Reading a minibinder's interface with a HIT family protein

The target is a HIT family protein from Pseudalkalibacillus: MEKCVICEKHNQNLNSDMKIYEDDYSNIFHGPLTSGILGYLYIEPKRHVENYYEFSDQEVVEINSLVKKVTKMLTELLEVDRIYTVIISEAVRHQHFHLIPRTYEMELKGLDLIEQATQQKSIKPLDKLSVDKLIESLVNKLNT

The starting design is a minibinder of 65 residues: QKSYRELFGSELIYEQYRDAENYQRNNKIEYTLENYAEVGALAYGIDVDKMRKKFKPIYDYEQKQ

Predicted starting complex, target first:
């Protein structure tokens, strides 16, 4: 797993400025500012699993319970219409979830918005202060 | 072929470099070390000088290809 960016990030506590939450099963990070999507989150299981069917039953329960909780919190904080929950894991084979909020004001939807998020296609990067404020709100909600 | 960690010391830095490259391509920004550094700093809220230092080994390797 030394060749895995997610394992490296977890084991060396990298990208800590974007870190929101950690439990025994997962880490949560905000995505890059260049995605242009406030509340674009990664939920990253800690164990290096390359196919969804390789998760234990307990991992499935705990990780997906976290996904459910976090999508609700994002909806409450951001006034979004819906949140796309996507697993691809092609270039980075370590299974991970993309949570991509689609707000009412956004013009891109569906696969076009997913491409903006995952391929850094925004011409209008996020403001760091806005991201830091959202992270703080999520940290507070997740520590209840 | 050697892993990116072996070549550049970090899989994360290499991923960040490629993400910065994607942004530059999508916005028609020239691929210079300074532009990579500025985009990476923007994407991750990191000091431009620190990002340049992290990206330079990758940039230099790619110039030799």
């Amino acid at each position: 797993m030394e060749k895995c960016v997610i394992c490296e990030k977890h084991n060396q506590n990298l990208n800590s400025d974007m870190k929101i939450y950690e439990d025994d099963y997962s880490n949560i990070f905000h995505g890059p500012l260049t995605s242009g999507i406030l509340g674009y989150l990664y939920i990253e299981p800690k164990r290096h699993v390359e196919n969804y069917y390789e998760f234990s039953d307990q991992e499935v329960v705990e990780i997906n319970s976290l996904v459910k909780k976090v999508t609700k919190m994002l909806t409450e904080l951001l006034e979004v219409d819906r949140i796309y929950t996507v697993i691809i894991s092609e270039a980075v084979r370590h299974q991970h979830f993309h949570l991509i909020p689609r707000t009412y004001e956004m013009e891109l939807k569906g696969l076009d918005l997913i491409e903006q998020a995952t391929q850094q296609k925004s011409i209008k990067p996020l403001d760091k202060l806005s991201v830091d404020k959202l992270i703080e709100s999520l940290v507070n909600k997740l520590n209840t | 072929q050697k892993s990116y960690r072996e070549l550049f010391g970090s899989e994360l830095i290499y991923e960040q470099y490629r993400d910065a490259e994607n942004y530059q391509r999508n916005n028609k920004i020239e691929y210079t070390l300074e532009n990579y550094a500025e985009v990476g700093a923007l994407a991750y809220g990191i000091d431009v000088d620190k990002m340049r230092k992290k990206f330079k080994p990758i940039y230099d390797y790619e110039q030799k290809q």

The site takes in the target's Lys3, Val5, Glu8 and Leu14, the stretch from Pro32 to Thr34, and the segment from Gln119 to Pro125. The binder lays its second helix across this surface, with further contacts from its first and third helices. Every structure and outcome here comes from calculation, with nothing measured at the bench.

Q: What does threonine in place of the binder's Asp19, in the second helix, do?

A: Computed binding goes up sharply, and this variant becomes the running best. Aspartate rests against target Gln120; threonine keeps that contact and adds Pro32. Trading a charge for a methyl group plausibly suits the nonpolar proline ring. Binder Asn22 and Asn26 also engage Gln120, and binder Gln1 gains a backbone hydrogen bond to target Lys3.

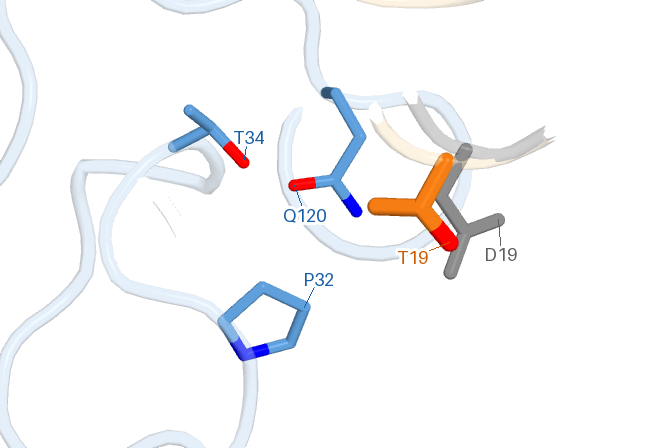
Threonine in place of Asp19 near target Pro32, Thr34 and Gln120, with the old side chain gray, the new one orange and target residues blue. Each close-up shows one of several predicted models, with close polar atoms joined by dashes; the discussion ignores those that don't recur across predictions.

Q: With Thr19 kept, how does the binder fare with serine in place of Leu12 and glutamine in place of Gly45?

A: It scores far below the running best, with no reliable placement on the target. Leu12 lies against target Val5 and Leu14, a greasy patch that serine is probably too small and polar to cover. Gly45 only grazes target Lys128, but its loop may need glycine's flexibility.

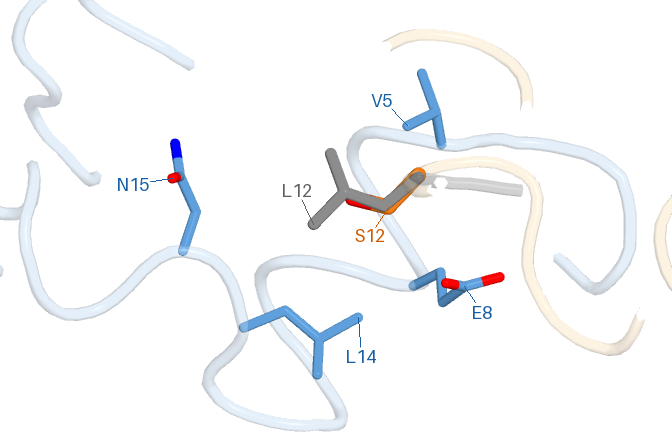
Serine in place of Leu12, overlaid on the earlier pose, with target Val5, Glu8, Leu14 and Asn15.

Q: And methionine in place of Leu12, again with glutamine in place of Gly45?

A: Computed binding again falls steeply, and the pose is uncertain. Methionine is nonpolar, so greasiness at position 12 is not enough to rescue this pair. Leucine's branched shape may matter, or the shared Gln45 may spoil both variants.

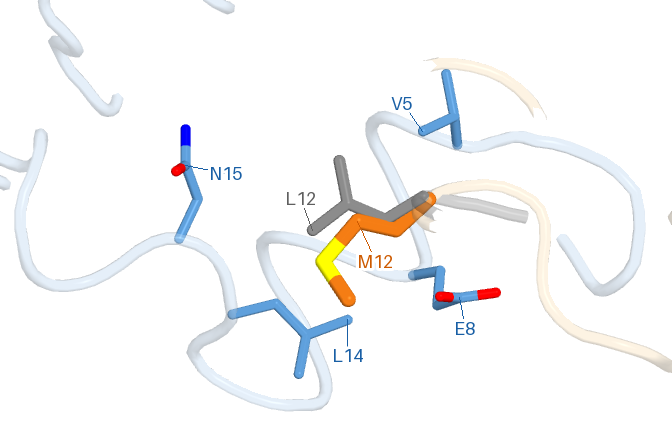
Methionine in place of Leu12, overlaid on the earlier pose, with target Val5, Glu8, Leu14 and Asn15.

Q: What follows from phenylalanine in place of Tyr44, in the binder's third helix?

A: The variant scores far below the running best. Either ring sits against target Pro32, and the only contact lost is the one from binder Gln1 to target Lys3. The missing hydroxyl seems to matter, though the contacts do not show why.

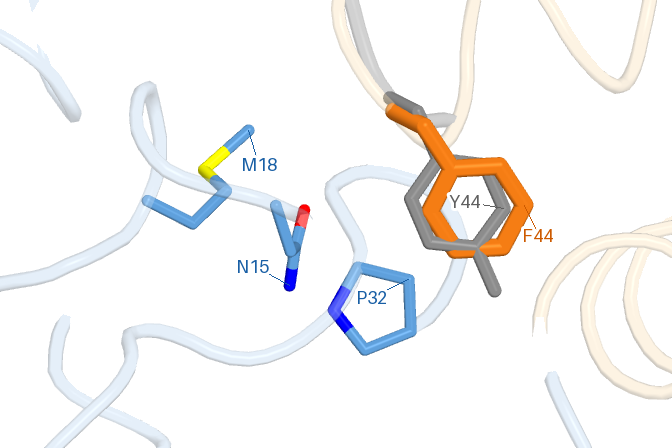
Phenylalanine in place of Tyr44, with target Asn15, Met18 and Pro32.

Q: Next door, what about isoleucine in place of Ala43?

A: Computed binding goes down a long way, and no dependable pose emerges. Binder Ala43 touches target Thr34 and makes a backbone-to-backbone hydrogen bond with Leu33. That bond requires a close approach, which a bulky, branched side chain probably obstructs.

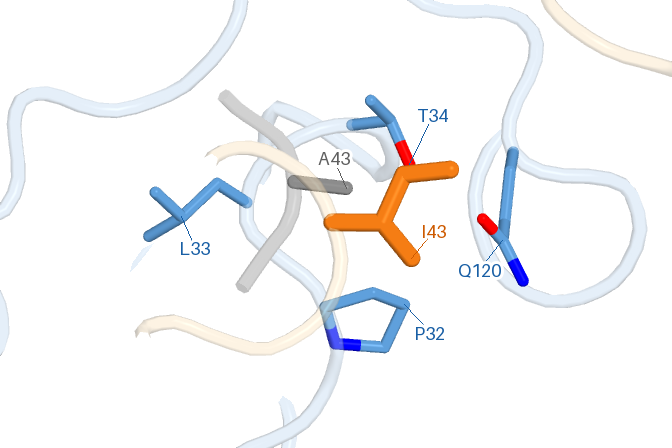
Isoleucine in place of Ala43, with target Pro32, Leu33, Thr34 and Gln120.

Q: Suppose the binder takes glutamine in place of Leu12 and serine in place of Thr19?

A: It lands far below the running best, its position on the target unresolved. Glutamine brings a polar amide to where leucine meets target Val5 and Leu14, while serine lacks the methyl that may help threonine against Pro32. Either edit could be responsible.

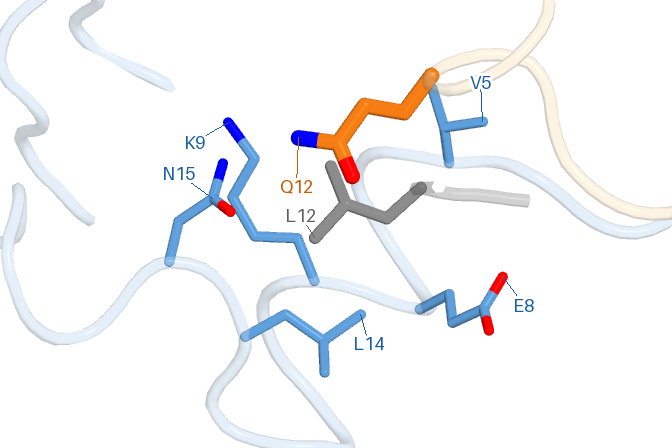
Glutamine in place of Leu12, with target Val5, Glu8, Lys9, Leu14 and Asn15.

Q: How about valine in place of Ser3, together with serine in place of Glu11?

A: Computed binding drops heavily, leaving no trustworthy pose. Binder Ser3 touches target Lys3, while Glu11 lies along Lys3, Cys4, Val5 and Glu8. Serine probably cannot span that surface, although the valine's share of the damage is unknown.

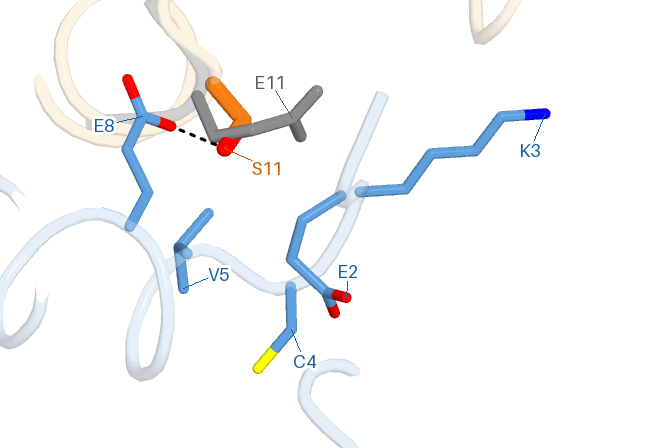
Serine in place of Glu11, with target Glu2, Lys3, Cys4, Val5 and Glu8.

Q: What happens with glutamate in place of Leu12 and glutamine in place of Arg18?

A: This variant scores far below the running best and cannot be placed with confidence. Binder Arg18 has no lasting target contact, so suspicion leans toward Glu12, which would set a negative charge beside nonpolar Val5 and Leu14 and near the target's own Glu8. The pair cannot prove it.

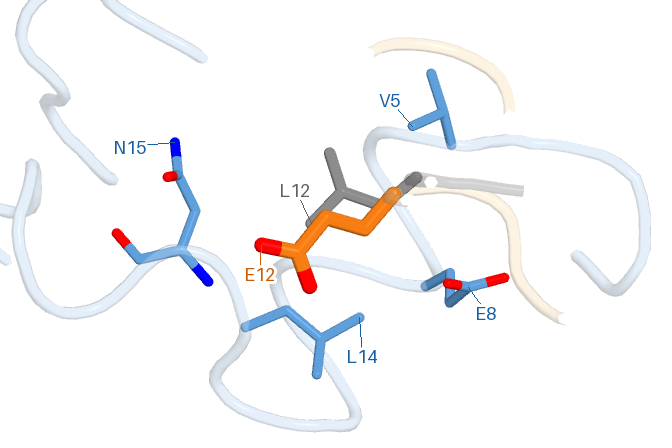
Glutamate in place of Leu12, overlaid on the earlier pose, with target Val5, Glu8, Leu14 and Asn15.

Q: Farther along the second helix, what does serine in place of Asn26 do?

A: Computed binding goes down sharply, and the pose becomes uncertain. Binder Asn26 hydrogen bonds to the backbone of target Gln119 and Gln120 and leans on Lys121. Serine is polar too, but its shorter reach and single hydroxyl probably cannot reproduce the amide's bonds.

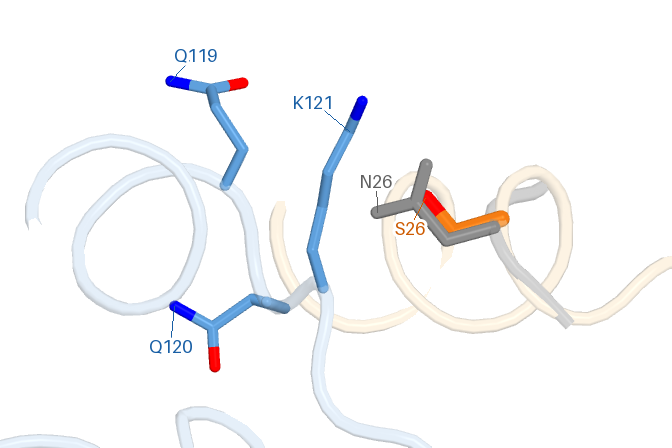
Serine in place of Asn26, overlaid on the earlier pose, with target Gln119, Gln120 and Lys121.

Q: And leucine in place of Glu11, with proline in place of Gly45?

A: The pair scores far below the running best, without a settled pose. Leucine removes the binder's negative charge near target Lys3, and proline restricts the backbone of the loop that brushes Lys128. Both are plausible costs, and they cannot be separated here.

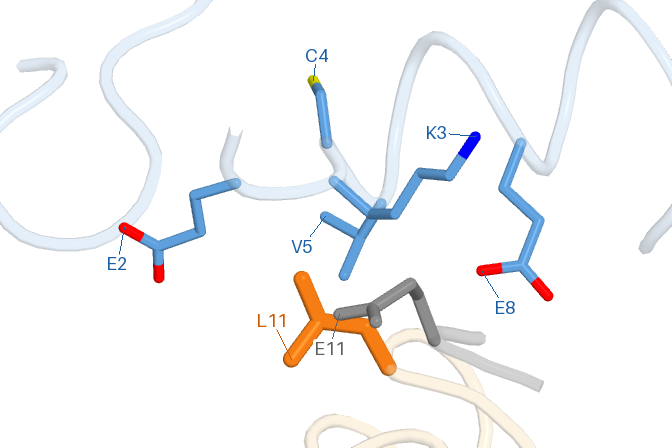
Leucine in place of Glu11, with target Glu2, Lys3, Cys4, Val5 and Glu8.

Q: What comes of methionine in place of Gln24 and, in the fourth helix, leucine in place of Lys54?

A: Computed binding goes up, and both edits enter the running best. Neither old residue holds a steady target contact, nor does Met24, but Leu54 meets target Leu14. That nonpolar pairing is the likelier source of the gain, though it is not isolated. Binder Leu12 shifts from target Val5 toward Glu8, Lys9 and Gln12, while binder Glu11 stops packing against Glu8 and Gln1 lets go of Lys3.

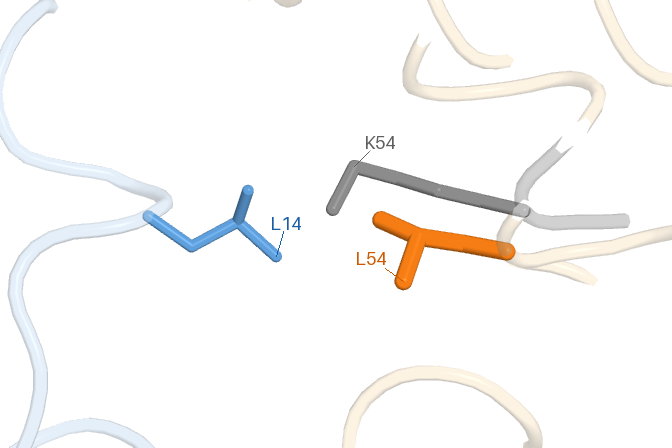
Leucine in place of Lys54, with target Leu14.

Q: On this new background, how does phenylalanine in place of Tyr23 fare?

A: It scores far below the running best. The binder's tyrosine lies against target Thr34 and Gln120; phenylalanine keeps Thr34 but exchanges Gln120 for Pro125. The hydroxyl may help position the ring along the target's polar loop.

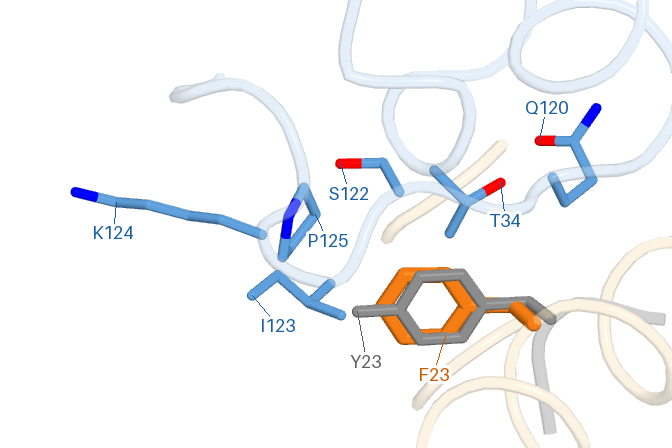
Phenylalanine in place of Tyr23, with target Thr34, Gln120, Ser122, Ile123, Lys124 and Pro125.

Q: What about leucine in place of Tyr23 and tyrosine in place of Asn26?

A: Computed binding falls a long way. Leu23 keeps target Thr34 and Gln120 and adds Lys121, Ser122 and Ile123, but Tyr26 only rests on Lys121, without asparagine's backbone bonds. Binder Asn22 gains a bond to the Gln120 backbone, while Gln16 loses one to target Asn15. Broader contact apparently does not repay what is given up.

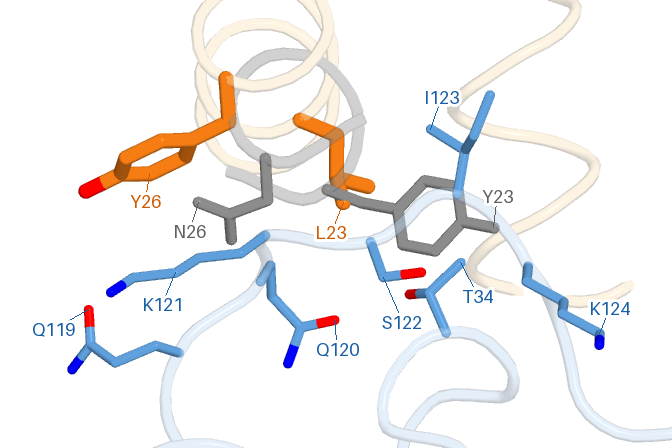
Leucine in place of Tyr23 and tyrosine in place of Asn26, with target Thr34 and Gln119 through Lys124.

Q: And tryptophan in place of Asn26, with phenylalanine in place of Asn27?

A: The variant comes in far below the running best. Trp26 touches target Lys121, and Phe27 spreads over Lys121, Ser122 and Ile123, but the asparagines' bonds to the backbone of Gln119, Gln120 and Ser122 vanish. Although binder Tyr23 picks up a bond to Ser122, this exposed backbone seems better served by small amides than by large rings.

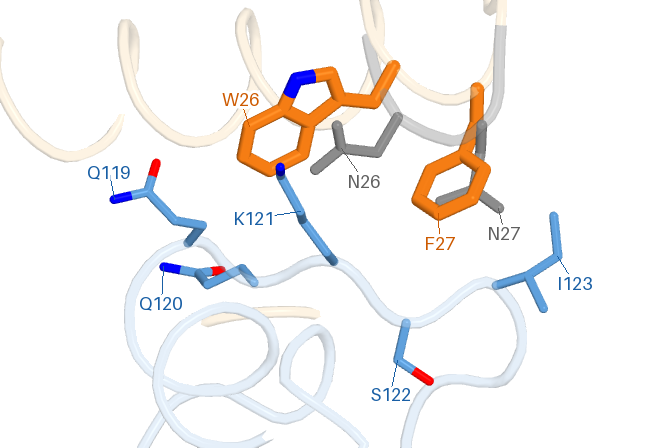
Tryptophan in place of Asn26 and phenylalanine in place of Asn27, with target Gln119 through Ile123.

Q: What is the effect of aspartate in place of Ser10 and histidine in place of Glu15?

A: Computed binding stays about level, and the running best is unchanged. Binder Ser10 hydrogen bonds to target Glu8, whereas aspartate puts a like charge beside it. His15 touches target Val5 as glutamate does, and binder Ser3 leaves Lys3. The expected repulsion may be mild, or offset by the histidine.

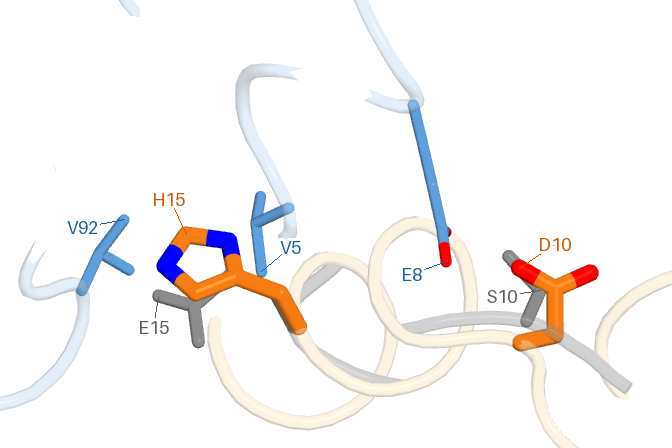
Aspartate in place of Ser10 and histidine in place of Glu15, with target Val5, Glu8 and Val92.

Q: How does the binder do with histidine in place of Arg5, in the first helix, and aspartate in place of Glu15?

A: It scores above the running best, and both edits are kept. Arg5 makes a salt bridge with target Glu8 and a hydrogen bond to the Glu2 backbone; His5 gives up both and rests on Lys3, which binder Ser3 no longer touches. Asp15 stays on target Val5. These contacts do not explain the gain, and neither edit can claim it alone.

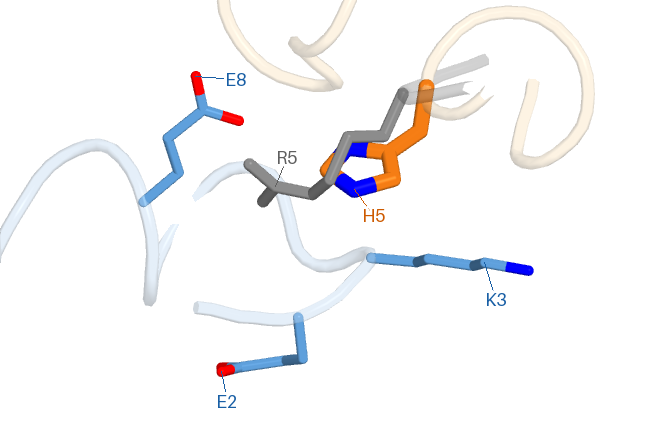
Histidine in place of Arg5, with target Glu2, Lys3 and Glu8.

Q: From there, what do lysine in place of Glu11 and alanine in place of Leu42 do?

A: Computed binding drops steeply, with no convincing pose. Lysine reverses the binder's charge next to target Lys3, and alanine is probably too short to reach Pro125 as Leu42 does. Repulsion, lost packing or both may be at work.

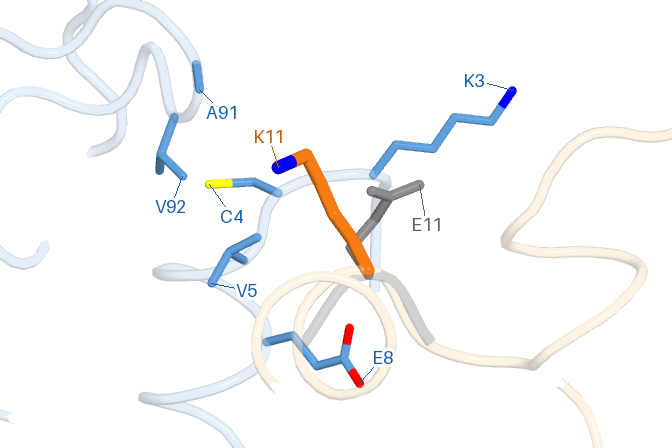
Lysine in place of Glu11, overlaid on the earlier pose, with target Lys3, Cys4, Val5, Glu8, Ala91 and Val92.

Q: What about glutamate in place of Leu54?

A: This variant scores far below the running best. Glutamate makes no steady contact where leucine meets target Leu14. Binder Leu12 also slips from target Lys9 and Gln12, and Gln16 loses its bond to Asn15. As a lone edit, it supports the inference that Leu14 favors a nonpolar partner here.

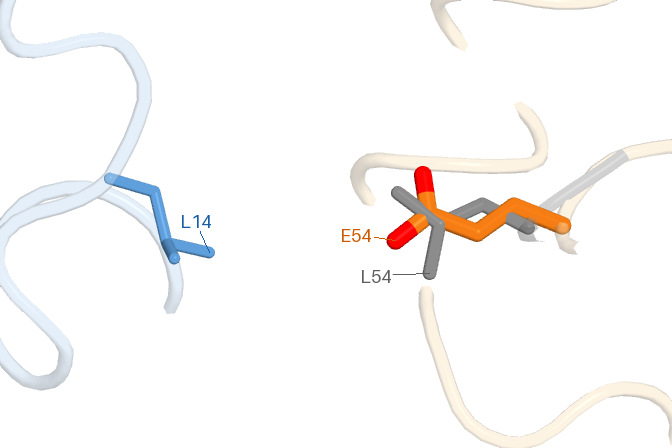
Glutamate in place of Leu54, with target Leu14.

Q: And asparagine in place of Val39, with tyrosine in place of Leu54?

A: Computed binding goes down. Tyr54 still meets target Leu14, but binder Lys50 no longer does, perhaps displaced by the larger ring. Position 39, in the third helix, only skims target Thr34 with either side chain, though asparagine could unsettle the binder's own packing. The cause remains open.

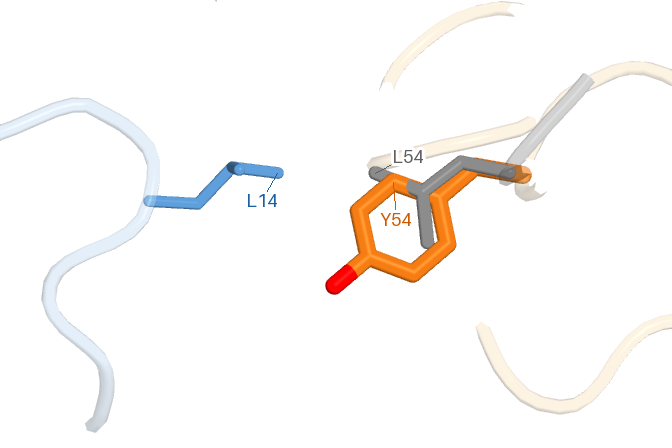
Tyrosine in place of Leu54, with target Leu14.

The best design overall carries His5, Asp15, Thr19, Met24 and Leu54. It scores far above the start, and its interface is predicted with confidence: QKSYHELFGSELIYDQYRTAENYMRNNKIEYTLENYAEVGALAYGIDVDKMRKLFKPIYDYEQKQ

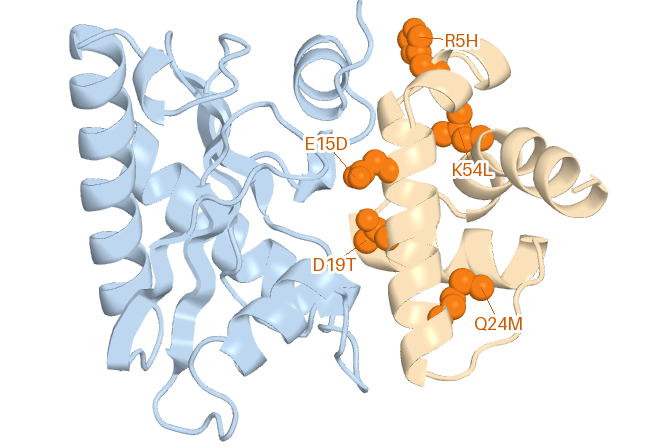
The whole final complex, with the target pale blue, the binder pale orange and side chains that differ from the start as orange spheres.

So what does this target want? Along its Gln119 to Ser122 loop, the predictions favor asparagine at binder position 26, and probably 27, to bond with the backbone, with tyrosine at 23 against Thr34 and Gln120. Around target Pro32 to Thr34, they favor threonine at 19, tyrosine at 44 and a small alanine at 43 that lets the backbones meet. Target Leu14 appears best served by leucine at 54, flanked by binder Ile46 and Lys50.

The predictions also support keeping binder Glu11, Leu12, Leu42 and Gly45, though these are only ever changed alongside another edit. Position 15, against target Val5, seems more tolerant. What they discourage is bulk at 43, a shorter or aromatic side chain at 26, a negative charge at 19 or 54, and removing the hydroxyl from either Tyr23 or Tyr44.